# Editing a nanobody against a Bacteroidota antitoxin

Target, an antitoxin from Bacteroidota: MNWQEYIDSNPEIMYGKPVLKGTRIPVDLIIEKLSLGETIEELLAAYPTISRDKILACLAYATAITVSD

Starting nanobody (both chains numbered sequentially): QVQLQESGGGLVQAGGSLRLSCAASGNLFGVVAMGWYRQAPGKERELVAGITSTGLTLYADSVKGRFTISRDNAKNTVYLQMNSLKPEDTAVYYCAVLRFLRGRPPTLRHYWGQGTQVTVSS

The two are predicted to dock like this:
């Protein structure tokens, strides 16, 4: 999965905070909800402007950003 | 904290197979993914395979079709089945757990195992 196709980190949008492209939905919000046990189906119902691929991209992004630790 | 115990590495001939295991223990609240990274000498650590808390799997392009990640939720253990191994797969393989920590600010934190050497000879 190429998460860069789905995620935007423009400094002028949400102060550079990563968001799903075409939305103002923060990547870390999606990750937080998944960490609390929300299912993909629940997220798709709550956020009709996102897709399964966008949710997967949030997780791919999180697994890729290990360097700052 | 989180403790990770890797096993299964070793020396294998090209075309061979190995199975890596990683058992996680400690505070596993907020875990969103587990996975395997590798680091060859002189190279940066790279994601090999990951499995999310929802069961979705992710693979580096270089290993697709050859490696399979799986998870035993009852044991908090992930496995990496490595088939059709090549000399370029030679690296130290690290297990990792990714936790989302609630706080101000919220934090994604990686926990690392000590690594296990995989060596593929021609």
């Amino acid at each position: 999965m190429n998460w860069q196709e789905y995620i935007d980190s423009n400094p002028e949008i949400m102060y550079g905070k990563p968001v799903l492209k075409g939305t103002r939905i923060p990547v870390d919000l999606i990750i937080e909800k998944l960490s609390l046990g929300e299912t993909i189906e629940e997220l798709l119902a709550a956020y009709p402007t996102i897709s399964r691929d966008k949710i997967l991209a949030c997780l791919a992004y999180a697994t890729a950003i290990t360097v700052s630790d | 904290q989180v403790q990770l115990q890797e096993s299964g590495g070793g020396l294998v001939q090209a075309g061979g197979s190995l199975r890596l295991s990683c058992a996680a223990s400690g505070n596993l609240f907020g875990v969103v993914a587990m996975g395997w990274y590798r680091q060859a000498p002189g190279k940066e650590r790279e994601l090999v395979a990951g499995i999310t808390s929802t069961g979705l799997t992710l693979y580096a392009d270089s290993v697709k079709g050859r490696f399979t990640i799986s998870r035993d939720n009852a044991k908090n253990t992930v496995y990496l089945q490595m088939n059709s191994l090549k000399p370029e797969d030679t690296a130290v393989y690290y297990c990792a757990v990714l936790r989302f920590l609630r706080g101000r600010p919220p934090t994604l934190r990686h926990y690392w195992g000590q690594g296990t050497q995989v060596t593929v000879s021609s």

All structures and binding outcomes here were predicted computationally rather than measured.

## R102Q + L108E

The CDR3 pair R102Q + L108E was predicted to be deleterious. It removed a positive charge and replaced a hydrophobic side chain with an acid. Neither this variant nor the starting nanobody could be placed reliably on the target, so contacts could not explain the result. The starting sequence remained the template.

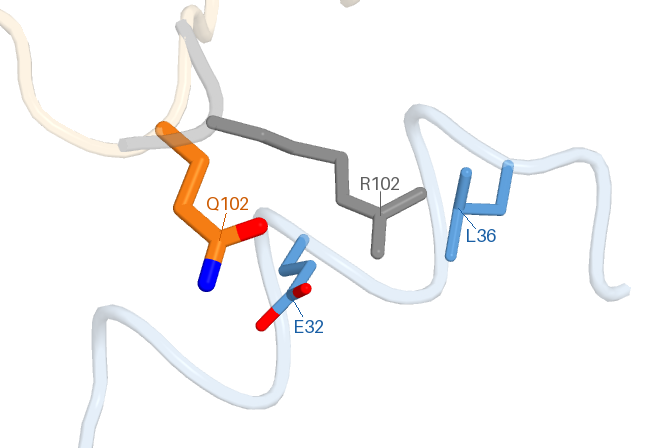
R102Q, with the old side chain in gray, the new one in orange, and target Glu32 and Leu36 in blue. These views use one predicted model apiece and draw its polar contacts as dashes; some don't hold up in repeat predictions, and the text doesn't count them.

## A33I

A33I, in CDR1, was predicted to be strongly beneficial and became the template. The nanobody now took up a defined position, with its Ile33 just reaching target Leu59 and Thr63. A larger aliphatic group plausibly suited this helical surface better than alanine, although such light contact hardly accounted for the size of the gain.

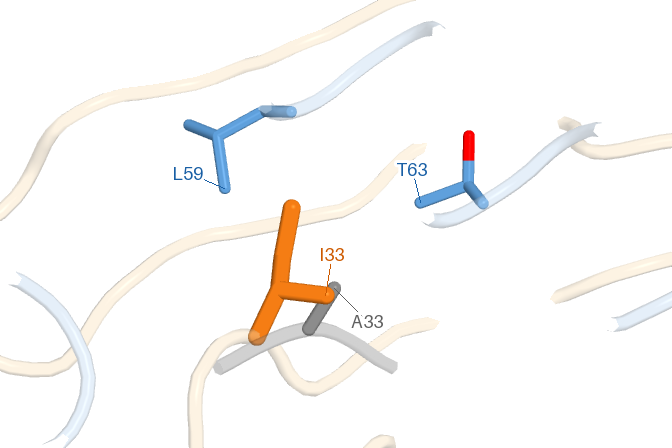
A33I with target Leu59 and Thr63.

## G30N + L58F

Together, G30N + L58F were predicted to be strongly deleterious and were dropped. In CDR1, Gly30 had grazed target Ser35, and asparagine added only a faint contact with Leu36. In CDR2, Leu58 had rested against target Leu56, Leu59 and Ala60, whereas phenylalanine met Leu59 and Thr63.

Other contacts shifted too: binder Leu56 traded target Leu59 for Ile40, binder Thr54 gained target Gly37, and binder Phe100 lost target Ser35. The ring may have displaced CDR2, but neither edit was tested alone.

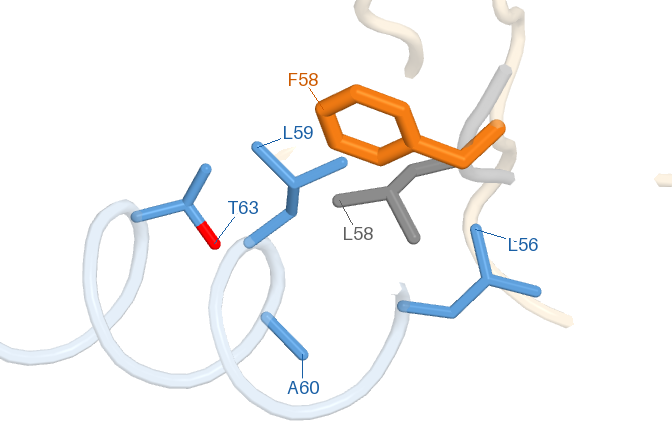
L58F with target Leu56, Leu59, Ala60 and Thr63.

## V32F

The prediction for V32F was strongly deleterious, so the template kept valine. This CDR1 residue had sat against target Ile31 and Ser35, and phenylalanine also reached Leu34 and Leu59. Binder Tyr37 gained a hydrogen bond to the target's Thr63 backbone, and binder Leu56 picked up target Ile40. Touching more of the target did not help, perhaps because accommodating the ring changed how the nanobody was seated.

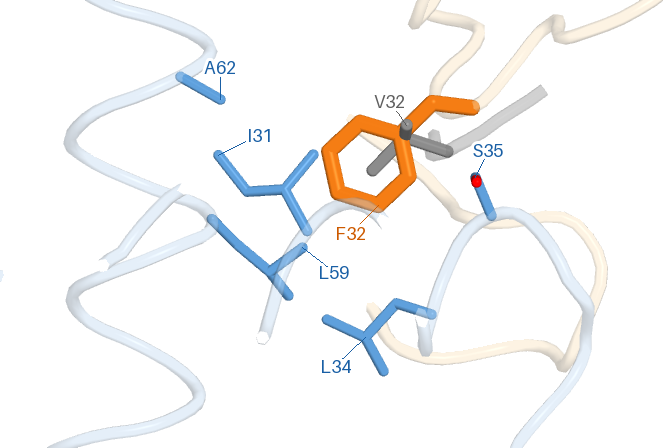
V32F with target Ile31, Leu34, Ser35, Leu59 and Ala62.

## L58W

L58W was predicted to be strongly deleterious and was not kept. The template's leucine had fitted against target Leu56, Leu59 and Ala60, but with tryptophan no reliable arrangement of the complex emerged. Along with the earlier phenylalanine variant, this suggested that the patch had room for an aliphatic side chain and little more.

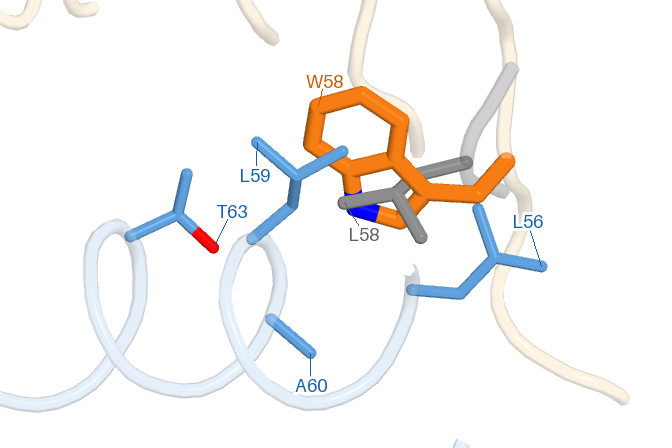
L58W with target Leu56, Leu59, Ala60 and Thr63.

## T52K

In CDR2, T52K came out as strongly deleterious in the prediction, leaving the template unchanged. Binder Thr52 had lain against target Leu59, while the lysine variant had no well-defined binding mode. A long, charged side chain was probably hard to bury beside that leucine.

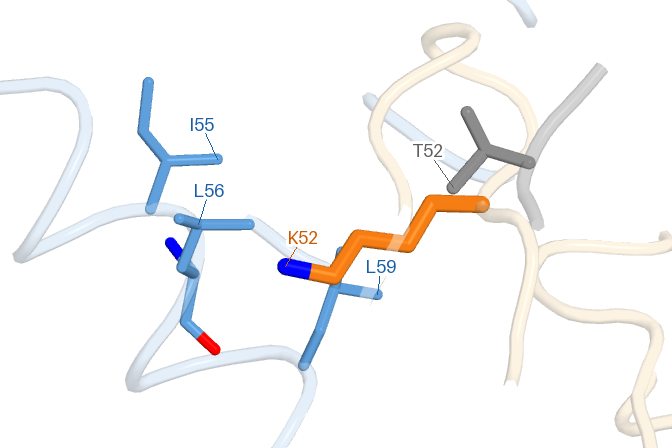
T52K, overlaid on the template's pose, with target Ile55, Leu56 and Leu59.

## V31M

V31M was predicted to be neutral, and valine stayed. Both side chains only skimmed target Leu34 and Ser35. Methionine's extra length found nothing new, as might be expected for a CDR1 position at the rim of the interface.

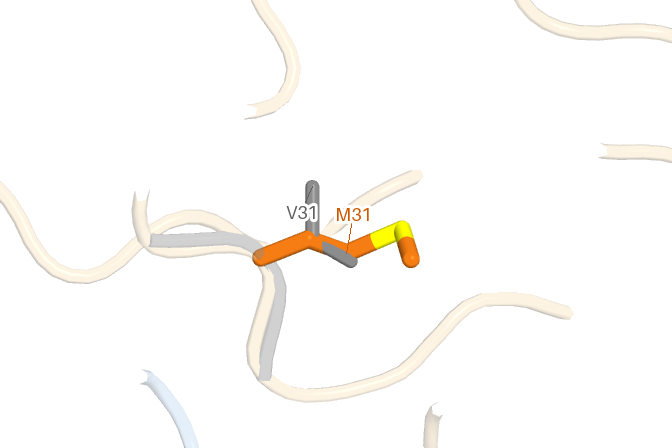
V31M, with no target residue close enough to be drawn.

## V32W + P106Q

The variant V32W + P106Q was predicted to be strongly deleterious and was set aside. Tryptophan extended valine's contacts with target Ile31 and Ser35 to Leu34, Leu59 and Ala62. In CDR3, glutamine lost the slight contact that Pro106 had made with target Asp28.

As with V32F, binder Tyr37 bonded to the target's Thr63 backbone and binder Leu56 reached target Ile40. Binder Thr54 also left target Thr39. The repeated pattern pointed to excess bulk at binder position 32, though losing the proline's rigidity could have contributed.

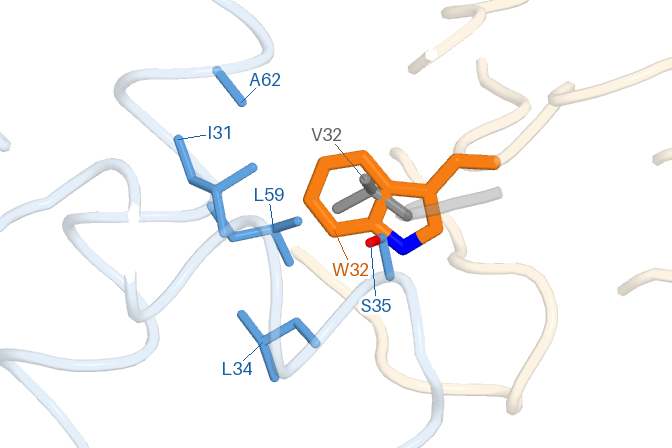
V32W with target Ile31, Leu34, Ser35, Leu59 and Ala62.

## I33L + F100Y

I33L + F100Y was predicted to be beneficial, and both edits entered the template. Where binder Ile33 had only brushed target Leu59 and Thr63, leucine settled against Leu59. In CDR3, Tyr100 preserved phenylalanine's contacts with target Glu32 and Ser35 while bringing a hydroxyl to a polar stretch of helix. Either leucine's different branching or the more polar ring could have supplied the gain.

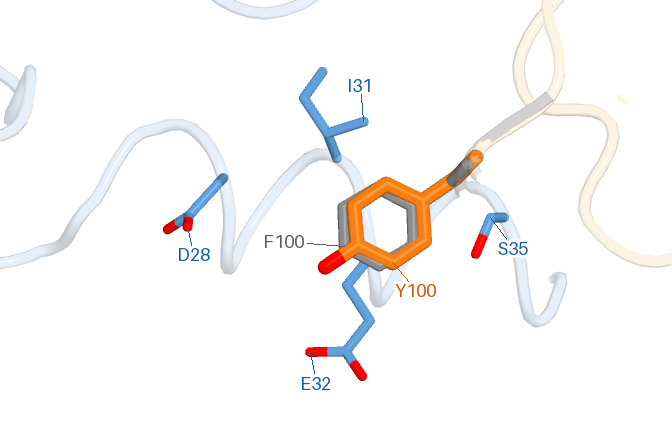
F100Y with target Asp28, Ile31, Glu32 and Ser35.

## T57I + L108D

A strongly deleterious effect was predicted for T57I + L108D, and neither edit was retained. CDR2 position 57 was peripheral: threonine had grazed target Arg52 and Leu56, and isoleucine grazed only Leu56. Binder Leu108 had covered target Ala62 and Thr66, whereas aspartate held no consistent contact.

Binder Arg45, Tyr100 and Arg102 also lost their packing against target Val67, Ser35 and Leu36, respectively. A charge facing a largely nonpolar patch may have loosened CDR3, although that edit was not isolated.

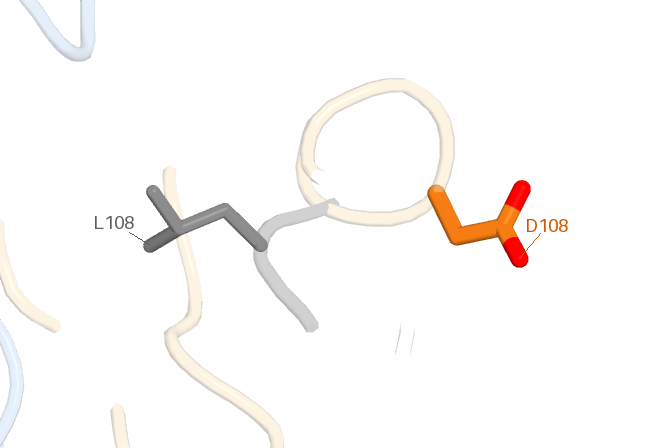
L108D, with the old binder overlaid on the new pose and no target residue near enough to draw.

## L33F

L33F was predicted to be deleterious, so leucine stayed. The ring contacted target Thr63 in place of Leu59. Binder His110 also gained target Thr63, while framework Arg45 lost target Val67. Binder position 33 thus seemed to favor a medium aliphatic side chain, with alanine too small and phenylalanine the wrong shape.

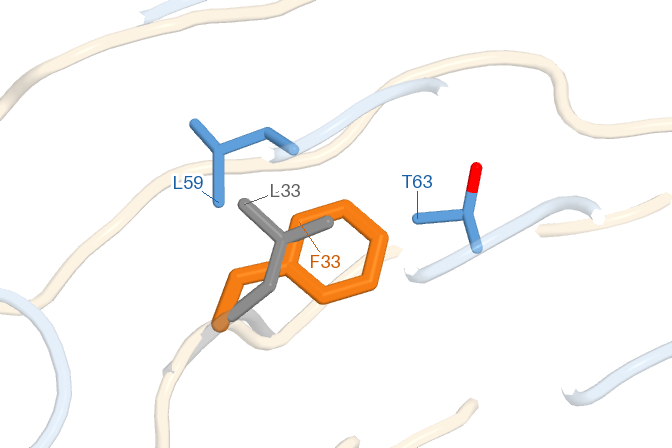
L33F with target Leu59 and Thr63.

## L56N + L98M

The combination L56N + L98M was predicted to be strongly deleterious and was discarded. Binder Leu56 had nestled against the target's Leu56 and Leu59, but asparagine met target Ile40 instead. In CDR3, methionine kept Leu98's contact with target Ala62 and exchanged Thr66 for Thr63. Binder Leu33 also lost target Leu59. Disruption of the hydrophobic cluster around that residue was a likely cause, and either edit could have had a part in it.

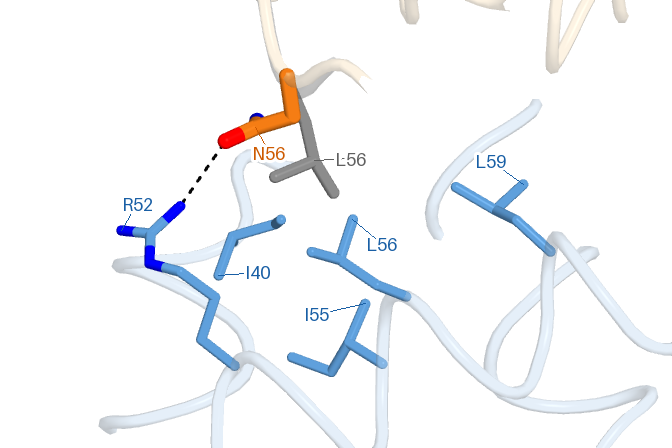
L56N with target Ile40, Arg52, Ile55, Leu56 and Leu59.

## S53D + L108N

For S53D + L108N, the prediction was strongly deleterious, and the template stood. Serine and aspartate at CDR2 position 53 both made only glancing contact with target Gly37. Binder Asn108 retained target Thr66 but lost Ala62, and binder Arg102 came away from target Leu36. This again suggested a need for a hydrophobic residue at binder position 108, though every polar replacement there had come with another edit.

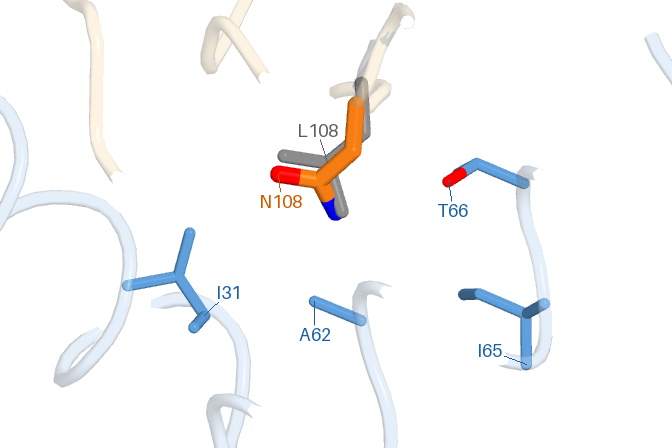
L108N with target Ile31, Ala62, Ile65 and Thr66.

## T52Q

T52Q was predicted to be deleterious and was not carried forward. Glutamine reached target Leu34 and gave up threonine's contact with Leu59. Since lysine had fared poorly too, the site appeared to prefer a short side chain, with charge perhaps adding a further penalty.

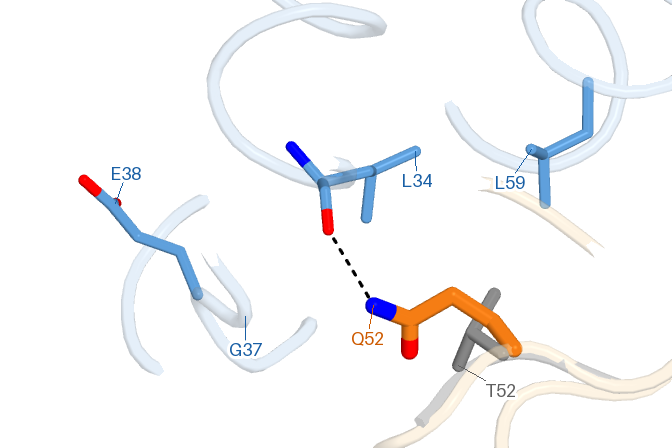
T52Q with target Leu34, Gly37, Glu38 and Leu59.

## R102M

The predicted effect of R102M was neutral, and the template kept arginine. Binder Arg102 had formed a salt bridge with target Glu32 and leaned on Leu36, while methionine simply lay against Glu32. The salt bridge apparently added little net benefit, as often happens when water competes for the charges.

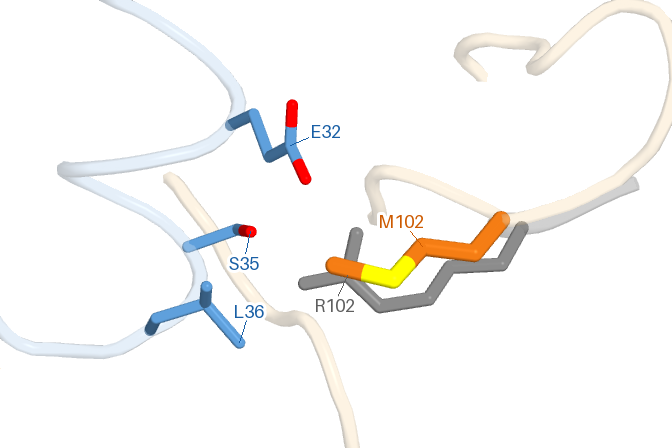
R102M with target Glu32, Ser35 and Leu36.

## F29V + H110L

F29V + H110L was predicted to be deleterious and was dropped. In CDR1, valine lost Phe29's faint contact with target Leu36. In CDR3, leucine preserved His110's packing against target Thr66 and Val67 but could not replace its hydrogen bonds to the side chain and backbone of Thr66. Framework Arg45 and Leu47 also lost target Val67 and Thr63, respectively. Polarity at binder position 110 may have mattered, but an effect of F29V could not be excluded.

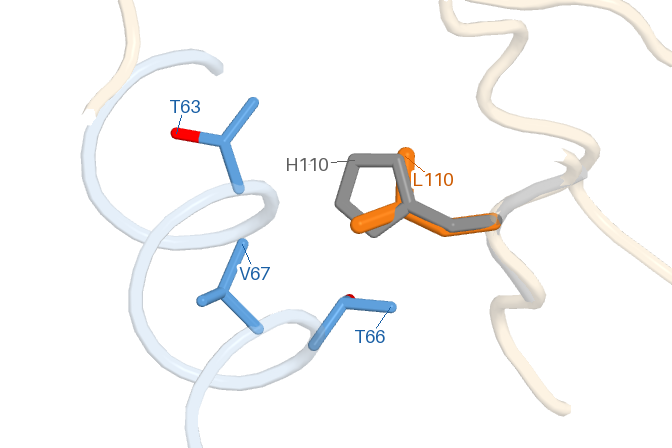
H110L with target Thr63, Thr66 and Val67.

## H110Q

H110Q was predicted to be beneficial and joined the template. Glutamine gave up histidine's hydrogen bonds and packing, only lightly touching target Thr66 and Asp69, and binder Leu108 also lost target Thr66.

The gains appeared elsewhere. Binder Tyr100 now rested against target Asp28 and hydrogen-bonded to it, while framework Trp112 bonded to the backbone of target Asp69. A flexible polar residue may have allowed the nanobody to settle more favorably.

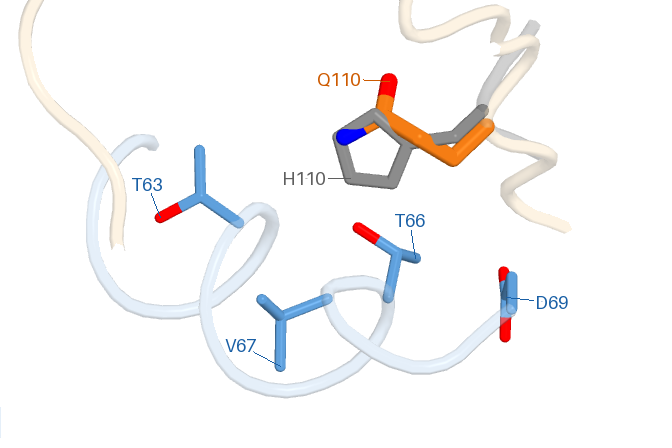
H110Q with target Thr63, Thr66, Val67 and Asp69.

## A33L + F100Y + H110Q

The best design overall carried A33L (by way of isoleucine), F100Y and H110Q. Together these were predicted to be strongly beneficial relative to the start, and the interface was modelled with confidence.

Its sequence: QVQLQESGGGLVQAGGSLRLSCAASGNLFGVVLMGWYRQAPGKERELVAGITSTGLTLYADSVKGRFTISRDNAKNTVYLQMNSLKPEDTAVYYCAVLRYLRGRPPTLRQYWGQGTQVTVSS

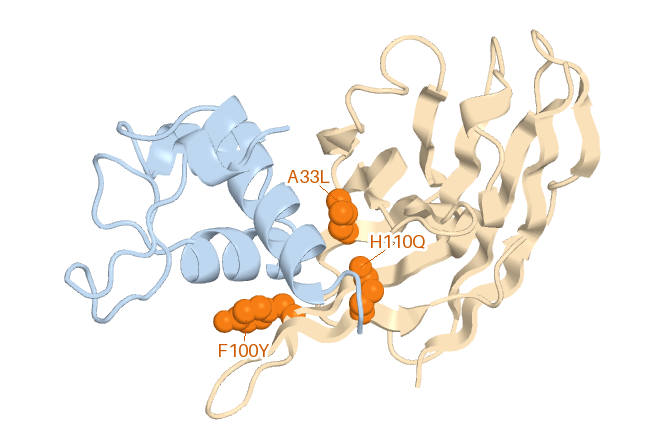
The whole complex, with the target in pale blue, the binder in pale orange and the side chains changed by A33L + F100Y + H110Q as orange spheres.

The predictions favored a binder that covered the target's helices with small or medium, mostly aliphatic side chains. Binder Leu33, Thr52, Leu56 and Leu58 surrounded target Leu59, binder Val32 met target Ile31 and Ser35, and binder Leu98 and Leu108 shared target Ala62. The framework extended this surface, with Leu47 on target Thr63 and with Tyr37, Arg45 and Trp112 around target Val67.

The target's acidic stretch at Asp28 and Glu32 suited a hydrogen-bonding aromatic at binder position 100. Binder position 110 did best with glutamine, while positions 31 and 102 tolerated methionine. On the binder, the predictions argued against aromatic rings at 32, 33 and 58, long polar side chains at 52 and, from paired edits only, polar replacements for the leucines at 56 and 108.